# Nanobody variants against a cyanobacterial MerR family protein

The target was a MerR family DNA-binding protein from Cyanophyceae: MSAQDKKLFFIGQIAKLSGISITTIRYYEDLGLIKASGRTDSGFRQFSLKVLSYLEFIKQCQSFGLSLQEIKELFRIYDQQSTLTDETKRRLEDKILMLDNQIEALISLQAELKKLLSERINQ

The starting binder was a nanobody: EVQLVESGGGVVQPGGSLRLSCAASGFSFSNYMLYWYRQAAGIERELIATISKDSIAVYVDSVKGRFTISRDNSENTMYLQMNSLRAEDTGLYYCAAQRFFLNLFNPLIYWGQGTLVTVSS

Co-folded model of the target and the binder:
């Protein structure tokens, strides 16, 4: 654990920093997507700064259409730092292809919106 | 080359104020979580303040109400305004920058060299 990761934060501080609600953070914890680093003597959850990287990753993956189950699988590969099985490698390749297709679609949508805006202003 | 350079440290009397700066070169702060750490002699470096890419700040209890972290992404600079300084605030102050989104599996953290703050009469 680096010096950066030794300080612990309450869930309210994590919610402020991440922009993700306390309810959603607790839901992610219940699903096993994140875990608290410890608890106070009074039982309140505490998180290390590392949890922010997981929360930002979840937020971005969901915006790209990944399900929470798909995100959980990515985290299991990362956390275990395990050798990729052929099945896992294939699933990752399929996700990369899906993301490539979504990127192309978003670029096309952006271009159409820019064209629409330009035509509206000139009329 | 990527660098973070702190400045603004110095000697100040108890109750005094200092403003620290952290300037980045070789990258843009825009999508980074930014931090101030401090290290007193013989003690491990401790986090004191953090500011999100959207300028939301969180502080440890020992500095809350006395210190204010801020960022100016157009100047690629972060600041720490330190008021009501106490002897226990003496130490090396480090800035750090971390981008989470692109580096989940190996998050990249940039560190500054440190600027010395001495609070003594």
């Amino acid at each position: 654990m680096s010096a950066q990761d030794k300080k612990l934060f309450f869930i309210g501080q994590i919610a402020k920093l991440s922009g993700i609600s306390i309810t959603t953070i607790r839901y992610y914890e219940d699903l096993g997507l994140i875990k608290a680093s410890g608890r106070t003597d009074s039982g309140f959850r505490q998180f290390s700064l590392k949890v922010l990287s997981y929360l930002e990753f979840i937020k971005q993956c969901q915006s790209f259409g990944l399900s929470l189950q798909e995100i959980k699988e990515l985290f299991r590969i990362y956390d275990q730092q395990s050798t990729l099985t052929d099945e896992t490698k294939r699933r990752l390749e399929d996700k990369i292809l899906m993301l490539d297709n979504q990127i192309e679609a978003l670029i096309s949508l952006q271009a159409e919106l820019k064209k629409l805006l330009s035509e509206r202003i000139n009329q | 080359e990527v660098q973070l350079v702190e400045s603004g440290g110095g000697v100040v009397q108890p109750g005094g104020s200092l403003r620290l700066s952290c300037a980045a070169s070789g990258f843009s702060f825009s999508n980074y979580m930014l931090y101030w750490y401090r290290q007193a002699a013989g003690i491990e470096r401790e986090l004191i303040a953090t500011i999100s890419k959207d300028s939301i700040a969180v502080y440890v209890d020992s500095v809350k109400g006395r210190f204010t972290i801020s960022r100016d992404n157009s100047e690629n600079t972060m600041y720490l305004q330190m008021n009501s300084l106490r002897a226990e605030d003496t130490g090396l102050y480090y800035c750090a920058a971390q981008r989470f989104f692109l580096n989940l599996f190996n998050p990249l953290i940039y560190w500054g060299q440190g600027t010395l703050v001495t609070v003594s009469s």

The site was mostly helical. The binder's framework and CDR2 met target residues from Q4 to L17, while CDR3 lay across L52 to F64 and reached the rings of F75 and Y78. Numbering runs sequentially along each chain, without an antibody scheme. Structures and outcomes were all computed rather than measured, with a model scoring each interface.

## V58M and F100Y

Combining V58M in CDR2 with F100Y in CDR3 gave a poorer predicted binder than the start. Binder V58 had rested against target F9, Q13 and L17, and F100 against L52, S53 and E56. Both side chains grew, but the variant could not be placed reliably, leaving the cause open.

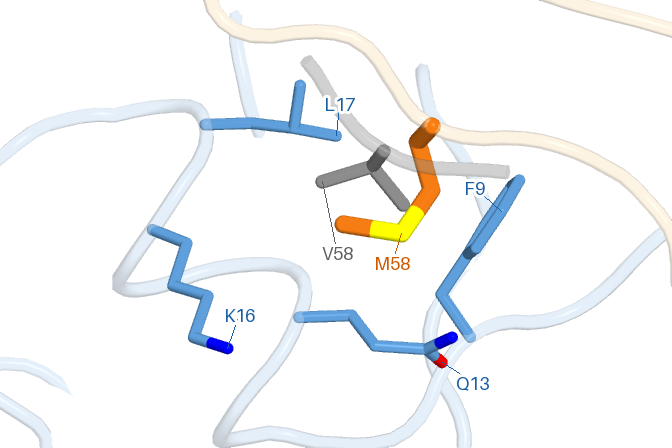
V58M beside target F9, Q13, K16 and L17, with the old side chain gray, the new one orange and target residues blue. Only one of the repeated predictions is pictured each time, with dashes for its possible hydrogen bonds; a bond that most other predictions lack is treated as absent in the text.

## F105I and I109Q

The CDR3 pair F105I and I109Q was inferior to the start by the score. Binder F105 had met target Y78 through packing and a backbone hydrogen bond, whereas I109 only grazed Q4. Losing the ring may have mattered, although no dependable model emerged to show it.

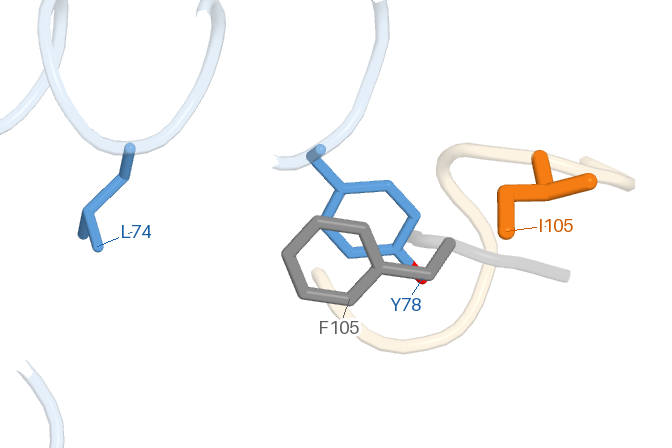
F105I with target L74 and Y78.

## F101A and F105L

With F101A and F105L, the score stayed about level. Alanine gave up the ring's contacts with target Q60 and F64, and leucine still lay against Y78, without the hydrogen bond. Neither phenylalanine seemed essential, but the start remained the best design so far.

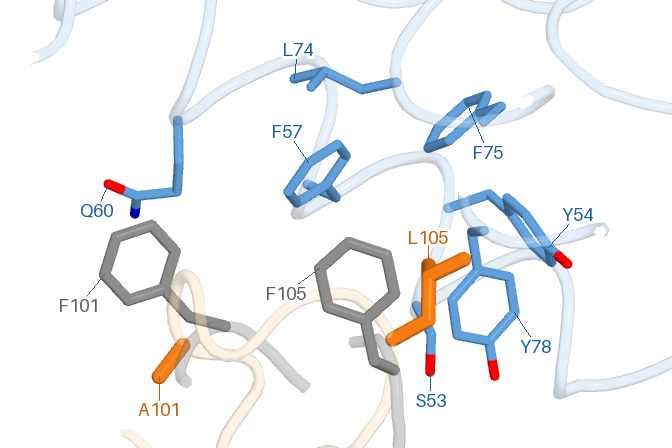
F105L and F101A with target residues including F57, Q60 and Y78.

## I56L and L104P

I56L in CDR2 and L104P in CDR3 produced a better predicted binder, and both were carried forward. Leucine touched target K16 as isoleucine had. Proline kept the contacts with target S53, Y54, F57 and F75, adding Y78 and a backbone hydrogen bond to S53.

Elsewhere, binder A57 gained a backbone hydrogen bond to target K16, while F105 lost its bond to Y78 and F101 left F64. Proline's constrained backbone may have reshaped the loop, though neither change was tested alone.

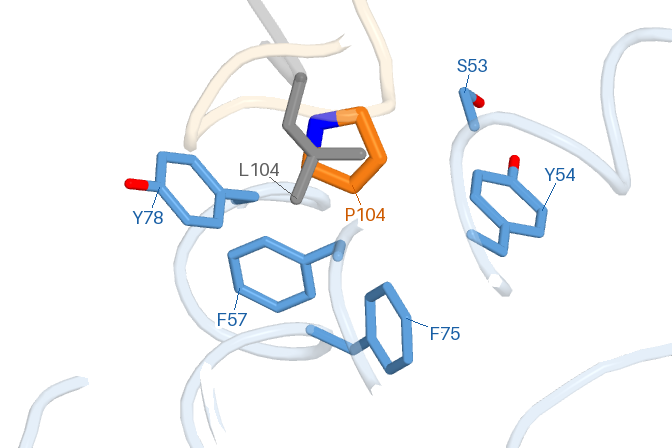
L104P among target S53, Y54, F57, F75 and Y78.

## T50M and I109S

The variant carrying T50M and I109S was inferior by the score to the best design so far. In CDR2, methionine reached beyond target L17 to F9 and L49, while serine lost a marginal contact with Q4. Binder Y35 came off target L49, and the salt bridge from binder E44 to target K6 disappeared, so the longer side chain may have displaced its neighbours.

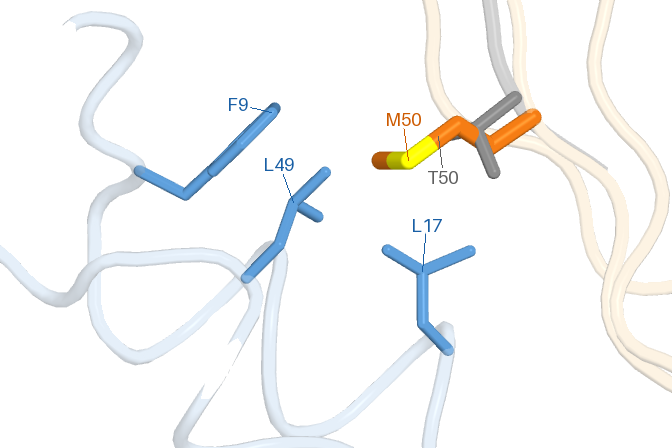
T50M with target F9, L17 and L49.

## S52D and F101S

S52D with F101S made a far poorer predicted binder, with no trustworthy placement. Binder S52 in CDR2 had sat against target L17, whereas F101 by then had no stable partner. A charge beside that hydrophobic leucine seemed the likelier problem.

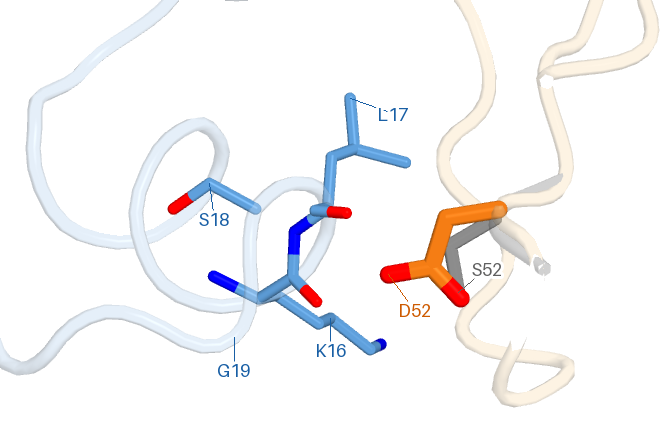
S52D laid onto the earlier design's pose, near target K16, L17, S18 and G19.

## A57Q and V58M

By the score, the CDR2 changes A57Q and V58M were inferior. Position 57 lost its backbone hydrogen bond to target K16. Methionine kept valine's partners, but binder M33 slipped off target L17, suggesting that the added bulk disturbed this patch.

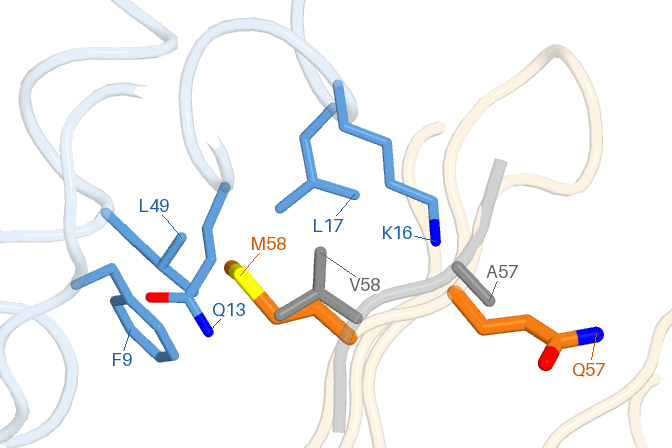
V58M and A57Q with target F9, Q13, K16, L17 and L49.

## L56D and L102F

L56D and L102F left predicted binding essentially unchanged and were not kept. Aspartate lay against target K16 without forming a salt bridge. In CDR3, the new phenylalanine lost leucine's contact with target F57, while binder F101 returned to target F64, perhaps compensating.

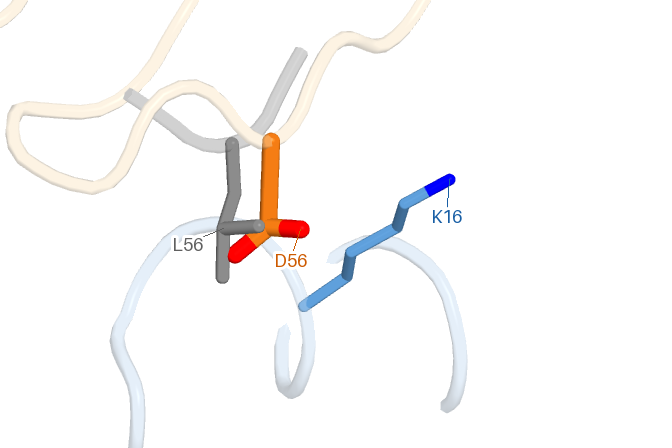
L56D beside target K16.

## T50S and L102F

Pairing T50S with L102F yielded a poorer predicted binder. Serine still touched target L17, and this time phenylalanine reached F57, C61 and F64, so the contacts did not explain the decline. Since L102F had been tolerated in the previous pairing, suspicion fell on the loss of threonine's methyl group.

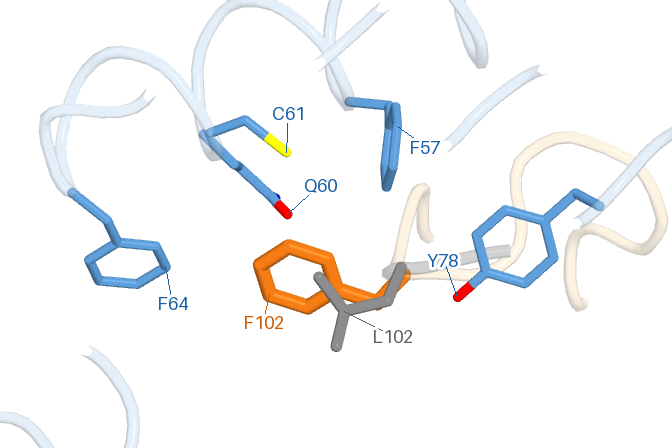
L102F with target F57, Q60, C61, F64 and Y78.

## F101Y and F105T

The F101Y and F105T variant scored about the same as the best design so far and was set aside. Neither ring at 101 engaged the target steadily. Threonine only brushed target Y54, Y78 and D79, where phenylalanine had packed, and binder K53 lost its salt bridge to target E56, all at little apparent cost.

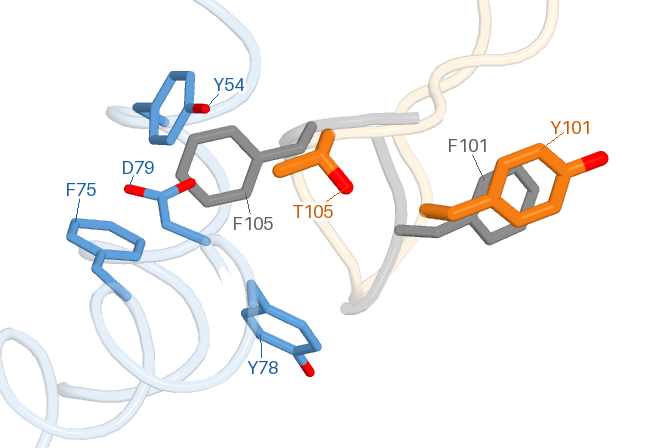
F105T and F101Y with target Y54, F75, Y78 and D79.

## F100L and F101G

F100L together with F101G was superior by the score and became the best design so far. Leucine preserved the packing against target L52, S53 and E56, while glycine skimmed S53, E56, F57 and Q60. Binder P104 actually lost its hydrogen bond to target S53 and its contact with F75. The contacts thus offered no clear explanation, though a slimmer, more flexible loop may have fitted the helix more easily.

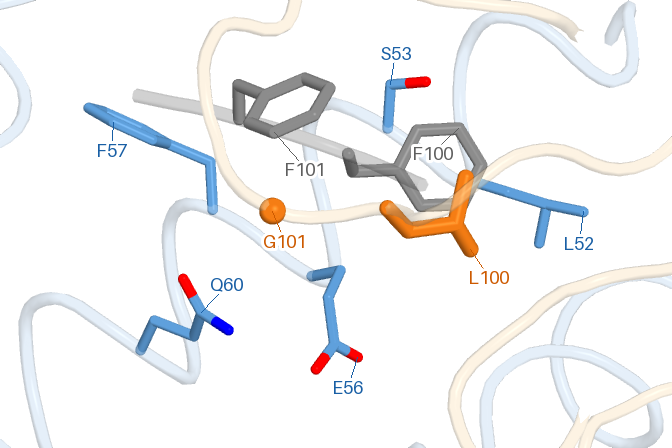
F100L and F101G with target L52, S53, E56, F57 and Q60.

## Q98E and P104F

Adding Q98E and P104F in CDR3 gave a better predicted binder, and both changes were retained. Glutamate lost glutamine's hydrogen bond to target S53. Phenylalanine covered target S53, Y54 and F57, as proline had, and extended to F75 and Y78. Binder L102 also gained packing against target F57 and Q60, with a backbone hydrogen bond to the latter. A ring plausibly suited this aromatic cluster, although its effect could not be separated from that of Q98E.

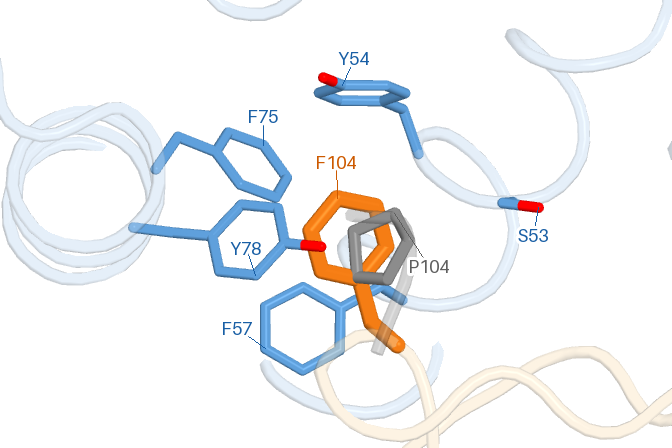
P104F among target S53, Y54, F57, F75 and Y78.

## A57D and G101K

Against that design, A57D with G101K was inferior by the score. Aspartate kept the backbone hydrogen bond to target K16 and added a salt bridge. Lysine settled against target Q60, but binder L102 lost its hold on both F57 and Q60, which may have outweighed the new charge pair.

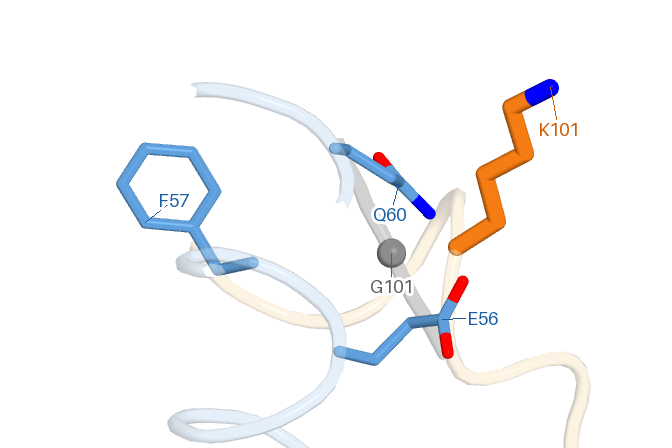
G101K with target E56, F57 and Q60.

## V58W and G101Y

V58W and G101Y resulted in a much poorer predicted binder. Tryptophan added target K7 to valine's partners, and tyrosine leaned on Q60. In the binder's framework, however, L47 separated from target F9 and L49, and V60 from K7. The large indole may have wedged the surfaces apart.

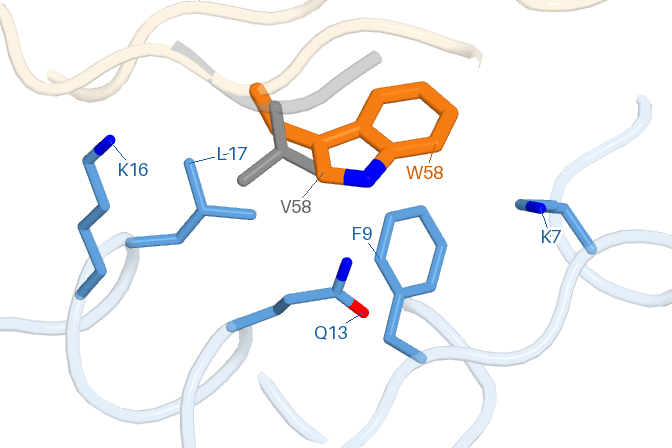
V58W with target K7, F9, Q13, K16 and L17.

## V58M and L100M

The double methionine variant, V58M and L100M, proved inferior by the score. Both positions kept their partners, and binder M33 and F105 picked up target L52 and L74, respectively. Yet binder L47 again lost target L49, consistent with crowding by a larger residue at 58.

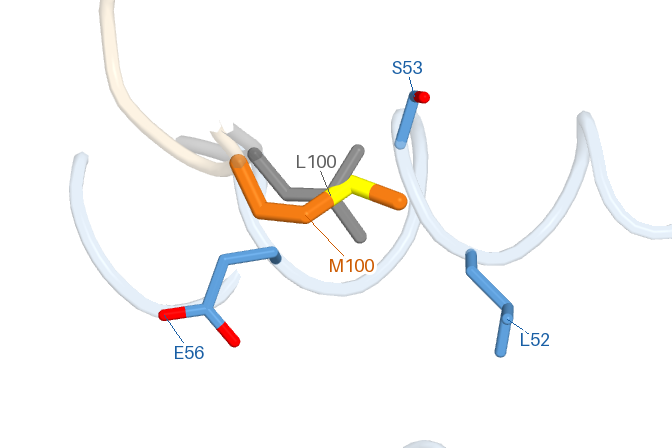
L100M with target L52, S53 and E56.

## What the predictions favored

The best design overall carried I56L, Q98E, F100L, F101G and L104F. It was far superior to the start by the score, and its interface was modelled with moderate confidence.

Its sequence was: EVQLVESGGGVVQPGGSLRLSCAASGFSFSNYMLYWYRQAAGIERELIATISKDSLAVYVDSVKGRFTISRDNSENTMYLQMNSLRAEDTGLYYCAAERLGLNFFNPLIYWGQGTLVTVSS

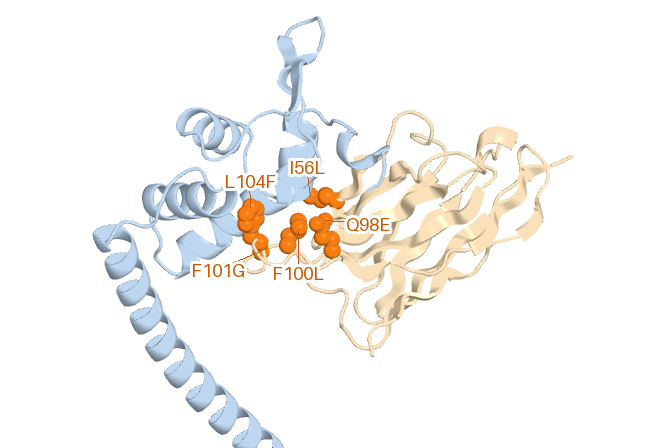
The final complex, with the target pale blue, the binder pale orange and side chains differing from the start as orange spheres.

Around target L17, contacted by binder M33, T50, S52 and V58, the predictions favored keeping the compact, uncharged CDR2 residues. Every variant that enlarged 58, altered 50 or charged 52 fared worse, although each carried a second change. Nearby, the preferred arrangement kept binder A57's backbone bonded to target K16, and framework L47 against target F9 and L49.

In CDR3, the favored combination was leucine at 100, glycine at 101, leucine at 102 against target F57 and Q60, and phenylalanine at 104 among the target's aromatic rings. Position 105 tolerated leucine or threonine in the pairings tried. Extra bulk or a new salt bridge was disfavored when it came at the expense of the existing packing of binder Y35, L47 or L102.